How does a small protein grip a surface that mixes greasy side chains, backbone groups in need of hydrogen bonds, and charges of both signs? That is the problem posed by this site on glucose-6-phosphate 1-epimerase from Pseudomonadota. All structures and binding changes here are computed, reflecting how a model judges each interface, and none is measured.

The target: MRTRLWDLRSASPEADGQVLLRLGLSDDASTRALWDFAFDLELCVTVGPTLRLALSTRNTGAAAFTITQALHSYLCVSDIEQTSVLGLDGCDYLDKVQNFAPARQSGAVEFGGETDRIYTGTRFDCLIEDRAGGRSIRVAKQGSTSTVVWNPWREREQALTDMAAGEHRHMLCVETCNAGPDQITLAPGAAHTLVATMSVA

The starting minibinder, 85 residues long: MEVREDTVTKELKLDDGSSIFLTVRLRSPSEIIPEKNLLVLRIAIENIWRDDKGKLLRYKYRVIDVVVDFDGNTENLDLPFPRFR

Co-folded model of the target and the binder:
Amino acid sequence: MRTRLWDLRSASPEADGQVLLRLGLSDDASTRALWDFAFDLELCVTVGPTLRLALSTRNTGAAAFTITQALHSYLCVSDIEQTSVLGLDGCDYLDKVQNFAPARQSGAVEFGGETDRIYTGTRFDCLIEDRAGGRSIRVAKQGSTSTVVWNPWREREQALTDMAAGEHRHMLCVETCNAGPDQITLAPGAAHTLVATMSVA
Amino acid sequence: MEVREDTVTKELKLDDGSSIFLTVRLRSPSEIIPEKNLLVLRIAIENIWRDDKGKLLRYKYRVIDVVVDFDGNTENLDLPFPRFR
Repeated sequence: MRTRLWDLRSASPEADGQVLLRLGLSDDASTRALWDFAFDLELCVTVGPTLRLALSTRNTGAAAFTITQALHSYLCVSDIEQTSVLGLDGCDYLDKVQNFAPARQSGAVEFGGETDRIYTGTRFDCLIEDRAGGRSIRVAKQGSTSTVVWNPWREREQALTDMAAGEHRHMLCVETCNAGPDQITLAPGAAHTLVATMSVA
Repeated sequence: MEVREDTVTKELKLDDGSSIFLTVRLRSPSEIIPEKNLLVLRIAIENIWRDDKGKLLRYKYRVIDVVVDFDGNTENLDLPFPRFR
């Protein structure tokens, strides 16, 4: 069986009405039979007025290895065509829609078609201006200098079995990543924590 | 199997008698893809606010995909769908 369940290590309330969940996954004999990595992963999910995701990866083996990773958060927006992402001005990116062609962001990200971009050297929070909904969504991060912005638009939406027609209009991913030059090399015993914190202003 | 038992629901009672119900569920498939050195974890987070009489006040639902590539490649991090089928 190659399907692997994360272990629920704990679920606890916090004093201010938040809930903290700790989900863990470590290698075992069955995973090592298929790939030779020794690791401990822990995803901490804090749910309340904000949503915080903290993914910790530890190398528990004797040899270094290198990872890339992404936290795909599917955010709800009122109308993607009236949505902008601030915080990426001046960042270089790879445009996956254009075969990873390099480009540079000028001003806010606006949406008018399929968008799938890997931004590099990203250090600031992103602010999603949901103008039709009269609100902003802040994506803060730690342990990351790469950011993916993705909306499938109608073309890719048709290929996604779990999306209804027109659903692309109401979703956006601003992903906290370790990608490209932001890849993480873990020496034996070393750990890295990737954090995304999402809030509504 | 354990896939069916990885759902957690927690009730948090508020001072005004209302409650928040948080459900976190591991979504299928969450798997290791050894030929790509890729790990995918899919979770759903469901928040339900109810008053002291059980009336639904608010509902929020999110899906989160966690992808880790143990070769350090970037091209496999783009899983543009909420599930494998």

Each mutant is made from the best design so far and compared with it. Residues belong to the binder unless identified as the target's.

Q: D65, in strand 5, pairs with the backbone of target H72 and hydrogen-bonds to target Y74. E75, in the helix, grazes target K96 and F100. Is D65E/E75K a weaker or stronger partner?

A: Weaker, the model predicts. E65 adds a hydrogen bond to target H72 but loses Y74, while K75 settles against target F100. The longer acid may fit less well, though either substitution could be responsible.

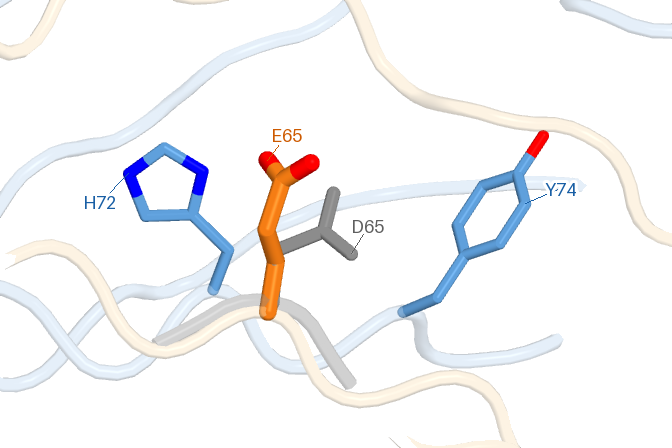
D65E beside target H72 and Y74, with the old side chain gray, the new one orange and target residues blue. In every panel, a dashed line is a polar contact in that particular model; the text goes by what most predictions agree on, which may be fewer bonds.

Q: L39, in strand 4, touches target L25, W35 and L41, while V67, in strand 5, pairs with the backbone of target A70. Is L39R/V67P affinity-enhancing, affinity-reducing or neutral?

A: Sharply affinity-reducing, by prediction. The model cannot place the binder reliably. Proline lacks the backbone NH used in strand pairing, and arginine brings charge to a greasy patch, so both are plausible culprits.

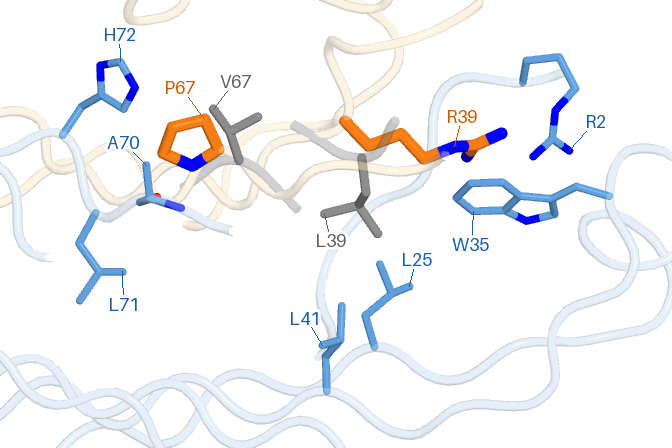
L39R/V67P laid onto the earlier pose, near target L25, W35, L41 and A70.

Q: L26, in strand 2, has no lasting contact, while D69 and G72 make backbone hydrogen bonds with target T68 and T66, respectively. Does L26M/D69N/G72K hold the target more firmly?

A: No, far less firmly in the model. M26 reaches target L21 and L23, and N69 keeps its pairing, but K72 lets go and neighbouring N73 loses its bond to target T68. This loop may depend on glycine's flexibility.

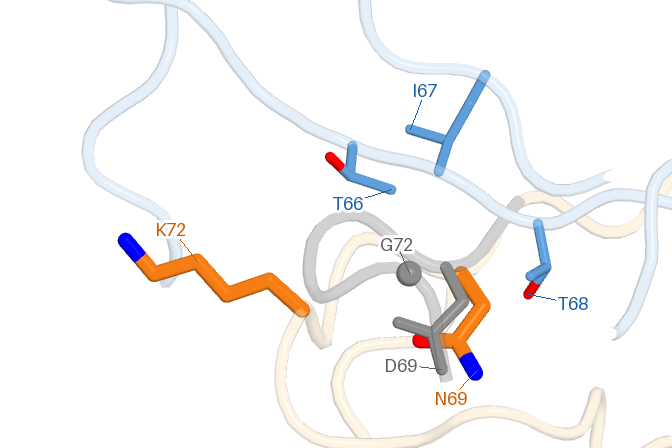
D69N/G72K beside target T66, I67 and T68.

Q: L12, in strand 1, rests on target G17, and L38, in strand 4, only brushes target W35. Is L12A/L38R a stronger binder than the best design so far?

A: No, it is predicted to be much weaker. A12 has no stable partner, R38 stays peripheral, and the binder shifts. Losing these leucines may loosen the packing that positions the strands.

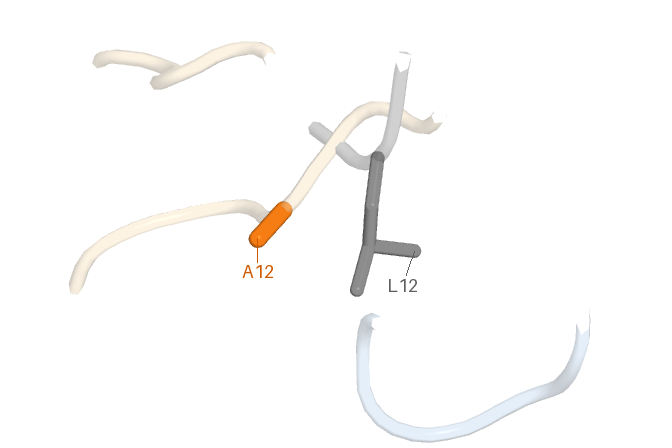
L12A, with the old binder laid onto the new pose.

Q: G72 bonds to the backbone of target T66. D78, in the helix, forms a salt bridge with target K96 but sits near the target's negative D116. G72P/D78V: keep or toss?

A: Toss; predicted binding worsens. P72 meets target W35 and V78 meets target I118 in a shifted pose. These greasy contacts apparently do not repay the lost backbone bond and salt bridge.

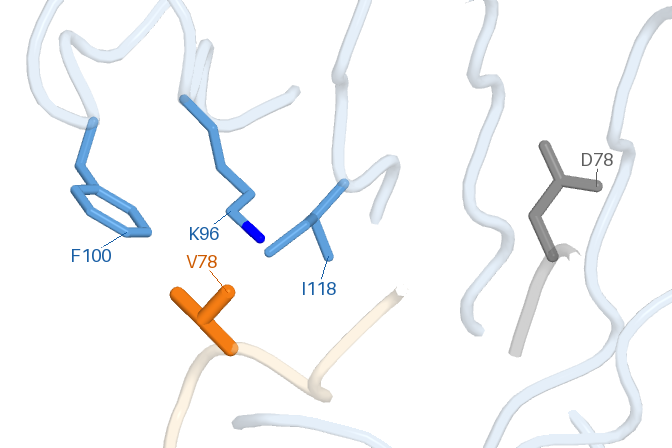
D78V near target K96, F100 and I118, with the old binder laid onto the new pose.

Q: L26 has no regular partner on the target, and L38 just skims target W35. Does L26M/L38R make a weaker or stronger partner?

A: Weaker, it appears from the model. M26 touches target L23, R38 makes no lasting contact, and I32 loses target T31. With other contacts gained elsewhere, the interface offers no clear explanation.

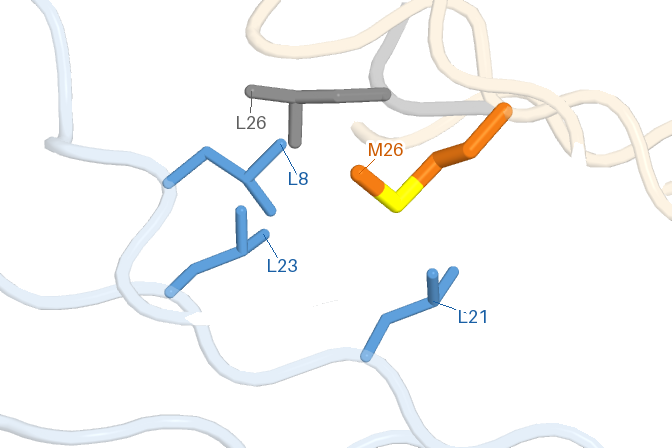
L26M near target L8, L21 and L23, with the old binder laid onto the new pose.

Q: Loop residue F70 nestles among target W35, F37, F39, F65 and I67. T74 hydrogen-bonds to the backbone of target G180, and E75 grazes target K96 and F100. How should we categorise the effect of F70L/T74V/E75A on affinity?

A: Strongly reducing, as computed, and no dependable pose emerges. Leucine may fill the aromatic pocket poorly, and valine lacks threonine's hydroxyl, but the effects cannot be separated.

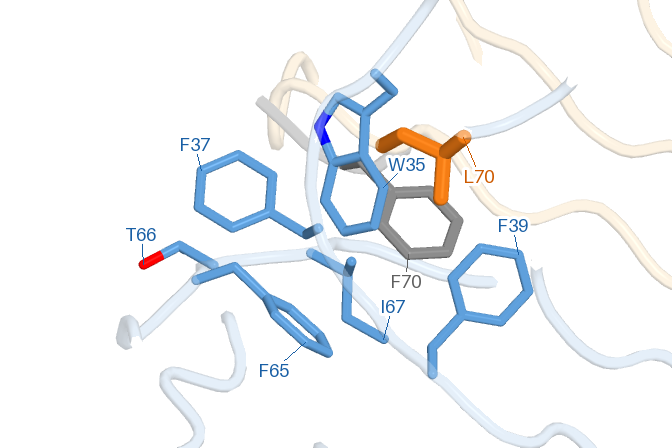
F70L among target W35, F37, F39, F65 and I67.

Q: F70 occupies that aromatic pocket, and P80 brushes target L160. L77, in the helix, lies against target T68, Q69, A70 and A179, its backbone bonding to target H72. Is the target bound more firmly by F70N/L77K/P80K?

A: No, far less firmly, the prediction says. The binder's position becomes uncertain, probably because polar side chains replace well-packed hydrophobic ones.

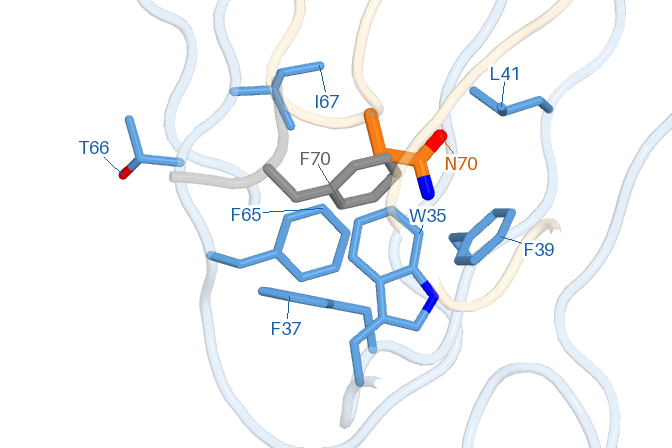
F70N laid onto the earlier pose, near target W35, F37, F39 and F65.

Q: E31, in strand 3, lightly touches target R2 and T3, while L77 fits against target T68, Q69, A70 and A179. Is E31A/L77N a stronger binder?

A: No, much weaker in the model. A31 finds target M1, but N77 leaves leucine's patch and only skims target F100 and I118. Lost packing at position 77 is the likelier cause, although E31A may contribute.

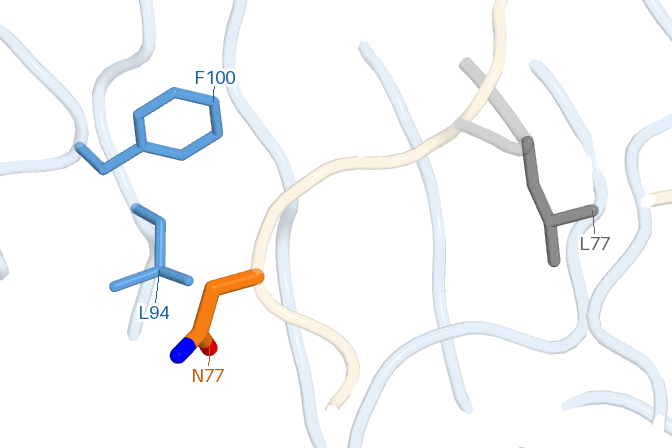
L77N near target L94 and F100, with the old binder laid onto the new pose.

Q: D65 engages target H72 and Y74, D71 grazes target T66, and R85 has no consistent contact. Keep or toss D65G/D71L/R85K?

A: Toss; computed binding worsens greatly. G65 retains only the backbone pairing with target H72, while L71 and K85 add nothing. Glycine gives up the side-chain contacts and may also make the strand too flexible.

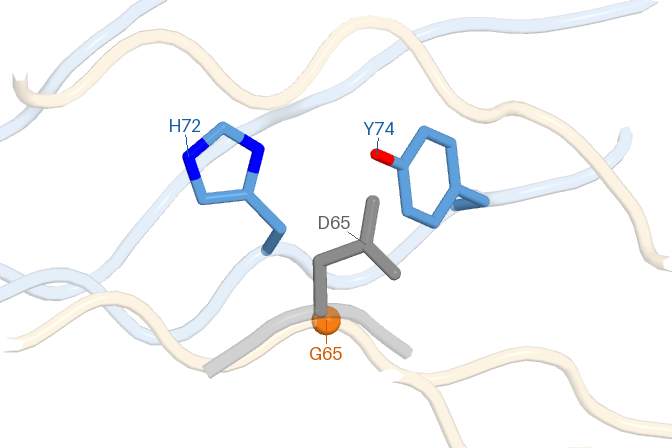
D65G beside target H72 and Y74.

Q: Neither D6, in strand 1, nor R58, in strand 5, stays in contact with the target. Is D6E/R58K a weaker or stronger partner?

A: Apparently neither, as modelled. E6 reaches target L8, and K58 remains unengaged. Preserving charge at peripheral positions seems to change little, and the starting design stays in place.

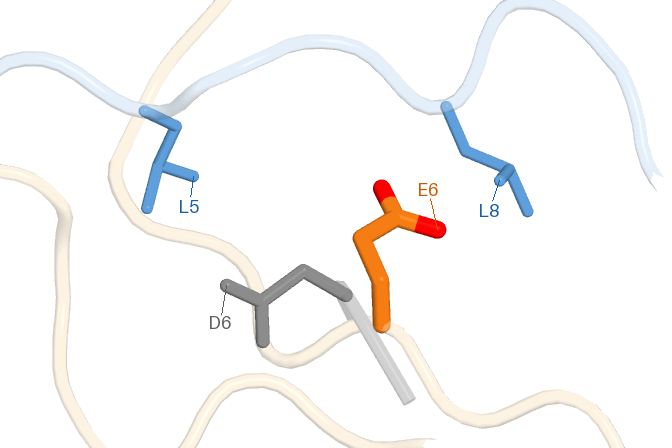
D6E near target L5 and L8.

Q: K10, in strand 1, leans on target P13 and V19, and V67 pairs with the backbone of target A70. Does K10A/V67I enhance affinity, reduce it or leave it alone?

A: It enhances predicted affinity, and both substitutions are carried forward. A10 sits against target P13, G17 and Q18, while I67 keeps the pairing and also touches target H72. Elsewhere, V8 gains target S12 and I64 gains target S73. Alanine may let strand 1 settle closer, while isoleucine adds reach and still suits a strand.

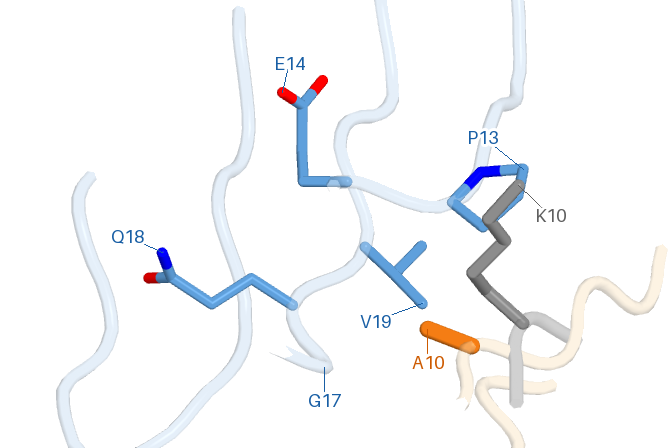
K10A near target P13, G17, Q18 and V19, with the old binder laid onto the new pose.

Q: L39 now contacts target L25, W35, F39 and L41. D78 bridges to target K96 beside the like-charged target D116, and P80 rests on target L160. Does L39S/D78Q/P80R bind more firmly than the best design so far?

A: Yes, more firmly by prediction, and all three are carried forward. S39 hydrogen-bonds to target W6. Q78 hydrogen-bonds to target D116 and touches target K96 and I118. R80 lies against target H72 and W150 and forms salt bridges with target D116 and E175. Removing an acid and adding a base plausibly suits this acidic patch, though no substitution is tested alone.

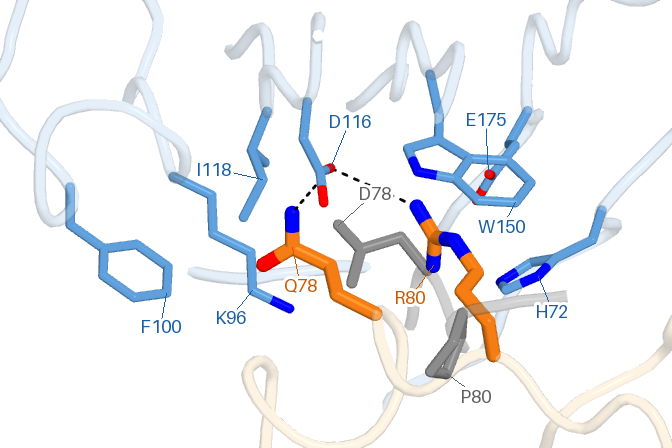
D78Q/P80R among target H72, K96, D116, I118, W150 and E175.

Q: S30, in strand 3, touches target W6 and hydrogen-bonds to its backbone. P34 rests on target L34, and E75 brushes target F100. Is S30N/P34Y/E75Q a stronger binder?

A: No, it is predicted to be far weaker, with no trustworthy placement. Larger residues at 30 and 34 might crowd the target or reshape the loop, but there are no reliable contacts to confirm this.

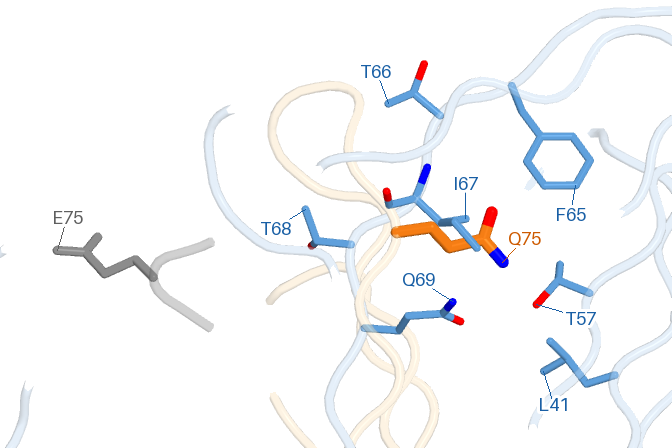
E75Q laid onto the earlier pose, with target F65, T66, I67, T68 and Q69.

Q: In strand 5, I64 meets target L53 and S73, and V66 meets target L43, L55 and L71. I64V/V66A: keep or toss?

A: Toss; modelled binding falls steeply. Neither shortened side chain holds a contact, and the binder shifts. This hydrophobic stretch seems to need the bulk that is trimmed away.

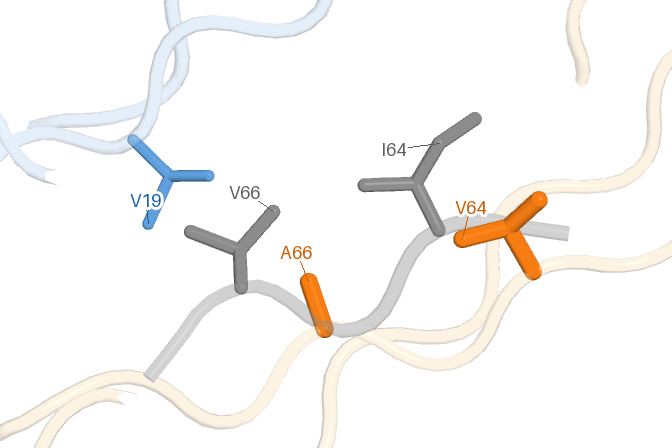
I64V/V66A with target V19, the old binder laid onto the new pose.

Q: L38 has no persistent target contact, and D69 pairs with the backbone of target T68. Is L38A/D69E a weaker or stronger partner?

A: Much weaker, the model suggests. A38 stays unengaged and E69 keeps the pairing, so local contacts do not explain it. The effect may be indirect, since T74 and Q78 lose their hydrogen bonds to target G180 and D116.

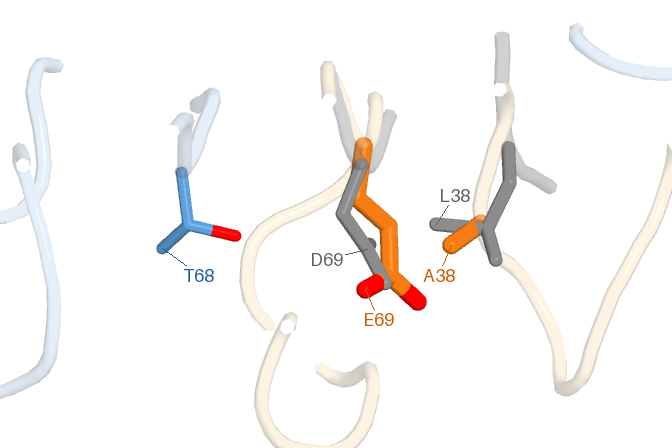
L38A/D69E with target T68.

Q: I32 skims target R4, L25, T31 and L34, and I43 touches target L43. R80 lies on target H72 and W150 and bridges to target D116 and E175. Is I32L/I43V/R80Q affinity-enhancing, affinity-reducing or neutral?

A: Heavily affinity-reducing, by prediction. The pose moves, L32 disengages, V43 scarcely reaches target L43, and Q80 rests on target L160 instead. Neutral glutamine cannot form salt bridges, which probably accounts for part of the loss.

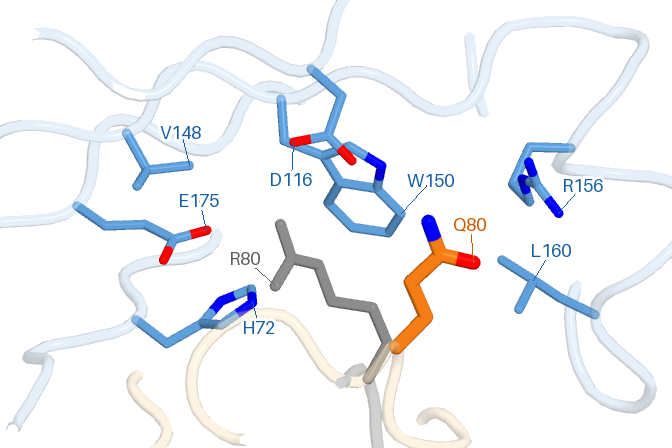
R80Q near target H72, D116, W150, L160 and E175.

Q: I67 pairs with target A70 and touches target H72, while Q78 contacts target K96 and I118 and hydrogen-bonds to target D116. Does I67V/Q78D leave the target more firmly bound?

A: No, far less firmly in the model. V67 keeps its pairing but loses target H72. D78 regains the salt bridge to target K96, along with the likely repulsion from target D116. Since both substitutions restore starting residues, at least one of I67 and Q78 appears to matter here.

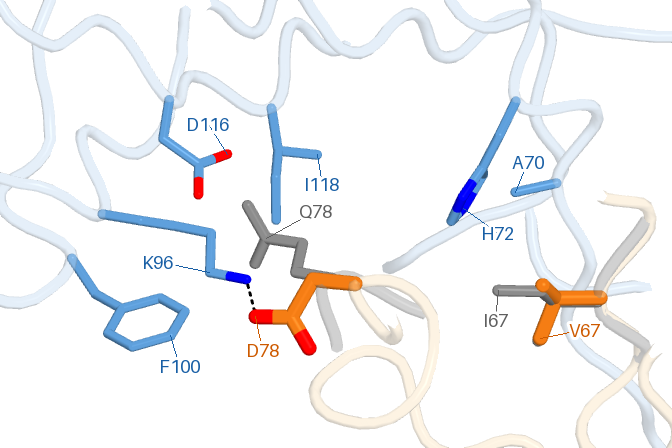
I67V/Q78D near target A70, H72, K96, D116 and I118.

The best design overall carries K10A/L39S/V67I/D78Q/P80R. Its interface is confidently modelled, and it is predicted to bind far better than the start.

Its sequence: MEVREDTVTAELKLDDGSSIFLTVRLRSPSEIIPEKNLSVLRIAIENIWRDDKGKLLRYKYRVIDVIVDFDGNTENLQLRFPRFR

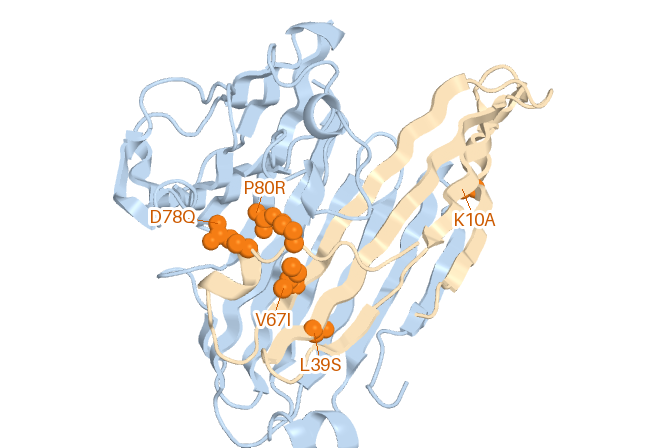
The whole final complex, with the target pale blue, the binder pale orange and the side chains that differ from the start as orange spheres.

So what does this target want? The predictions favor a binder strand whose positions 63, 65, 67 and 69 pair with the backbone of target Y74, H72, A70 and T68. Between them, branched hydrophobic residues I64, V66 and V68 cover a leucine-rich target surface. Aspartate suits position 65, where it bonds to target Y74, and isoleucine suits 67. Beyond the strand, the favored arrangement has aromatic F70 against target W35 and F39, glycine at 72, a hydroxyl at 74 and leucine at 77.

Near target D116 and E175, the predictions favor a neutral hydrogen-bonding residue at 78 together with arginine at 80. Small residues are accommodated at 10 and 39, although their separate contributions are unknown.

The predictions argue against proline or glycine in the pairing strand, smaller side chains at 64 and 66, polar replacements at 70 and 77, and an acid facing target D116. Even L38 is best left alone: it hardly meets the target, yet every mutant that changes it is predicted to bind worse. Because the substitutions come in groups, these preferences are firmer for the combinations than for any single residue.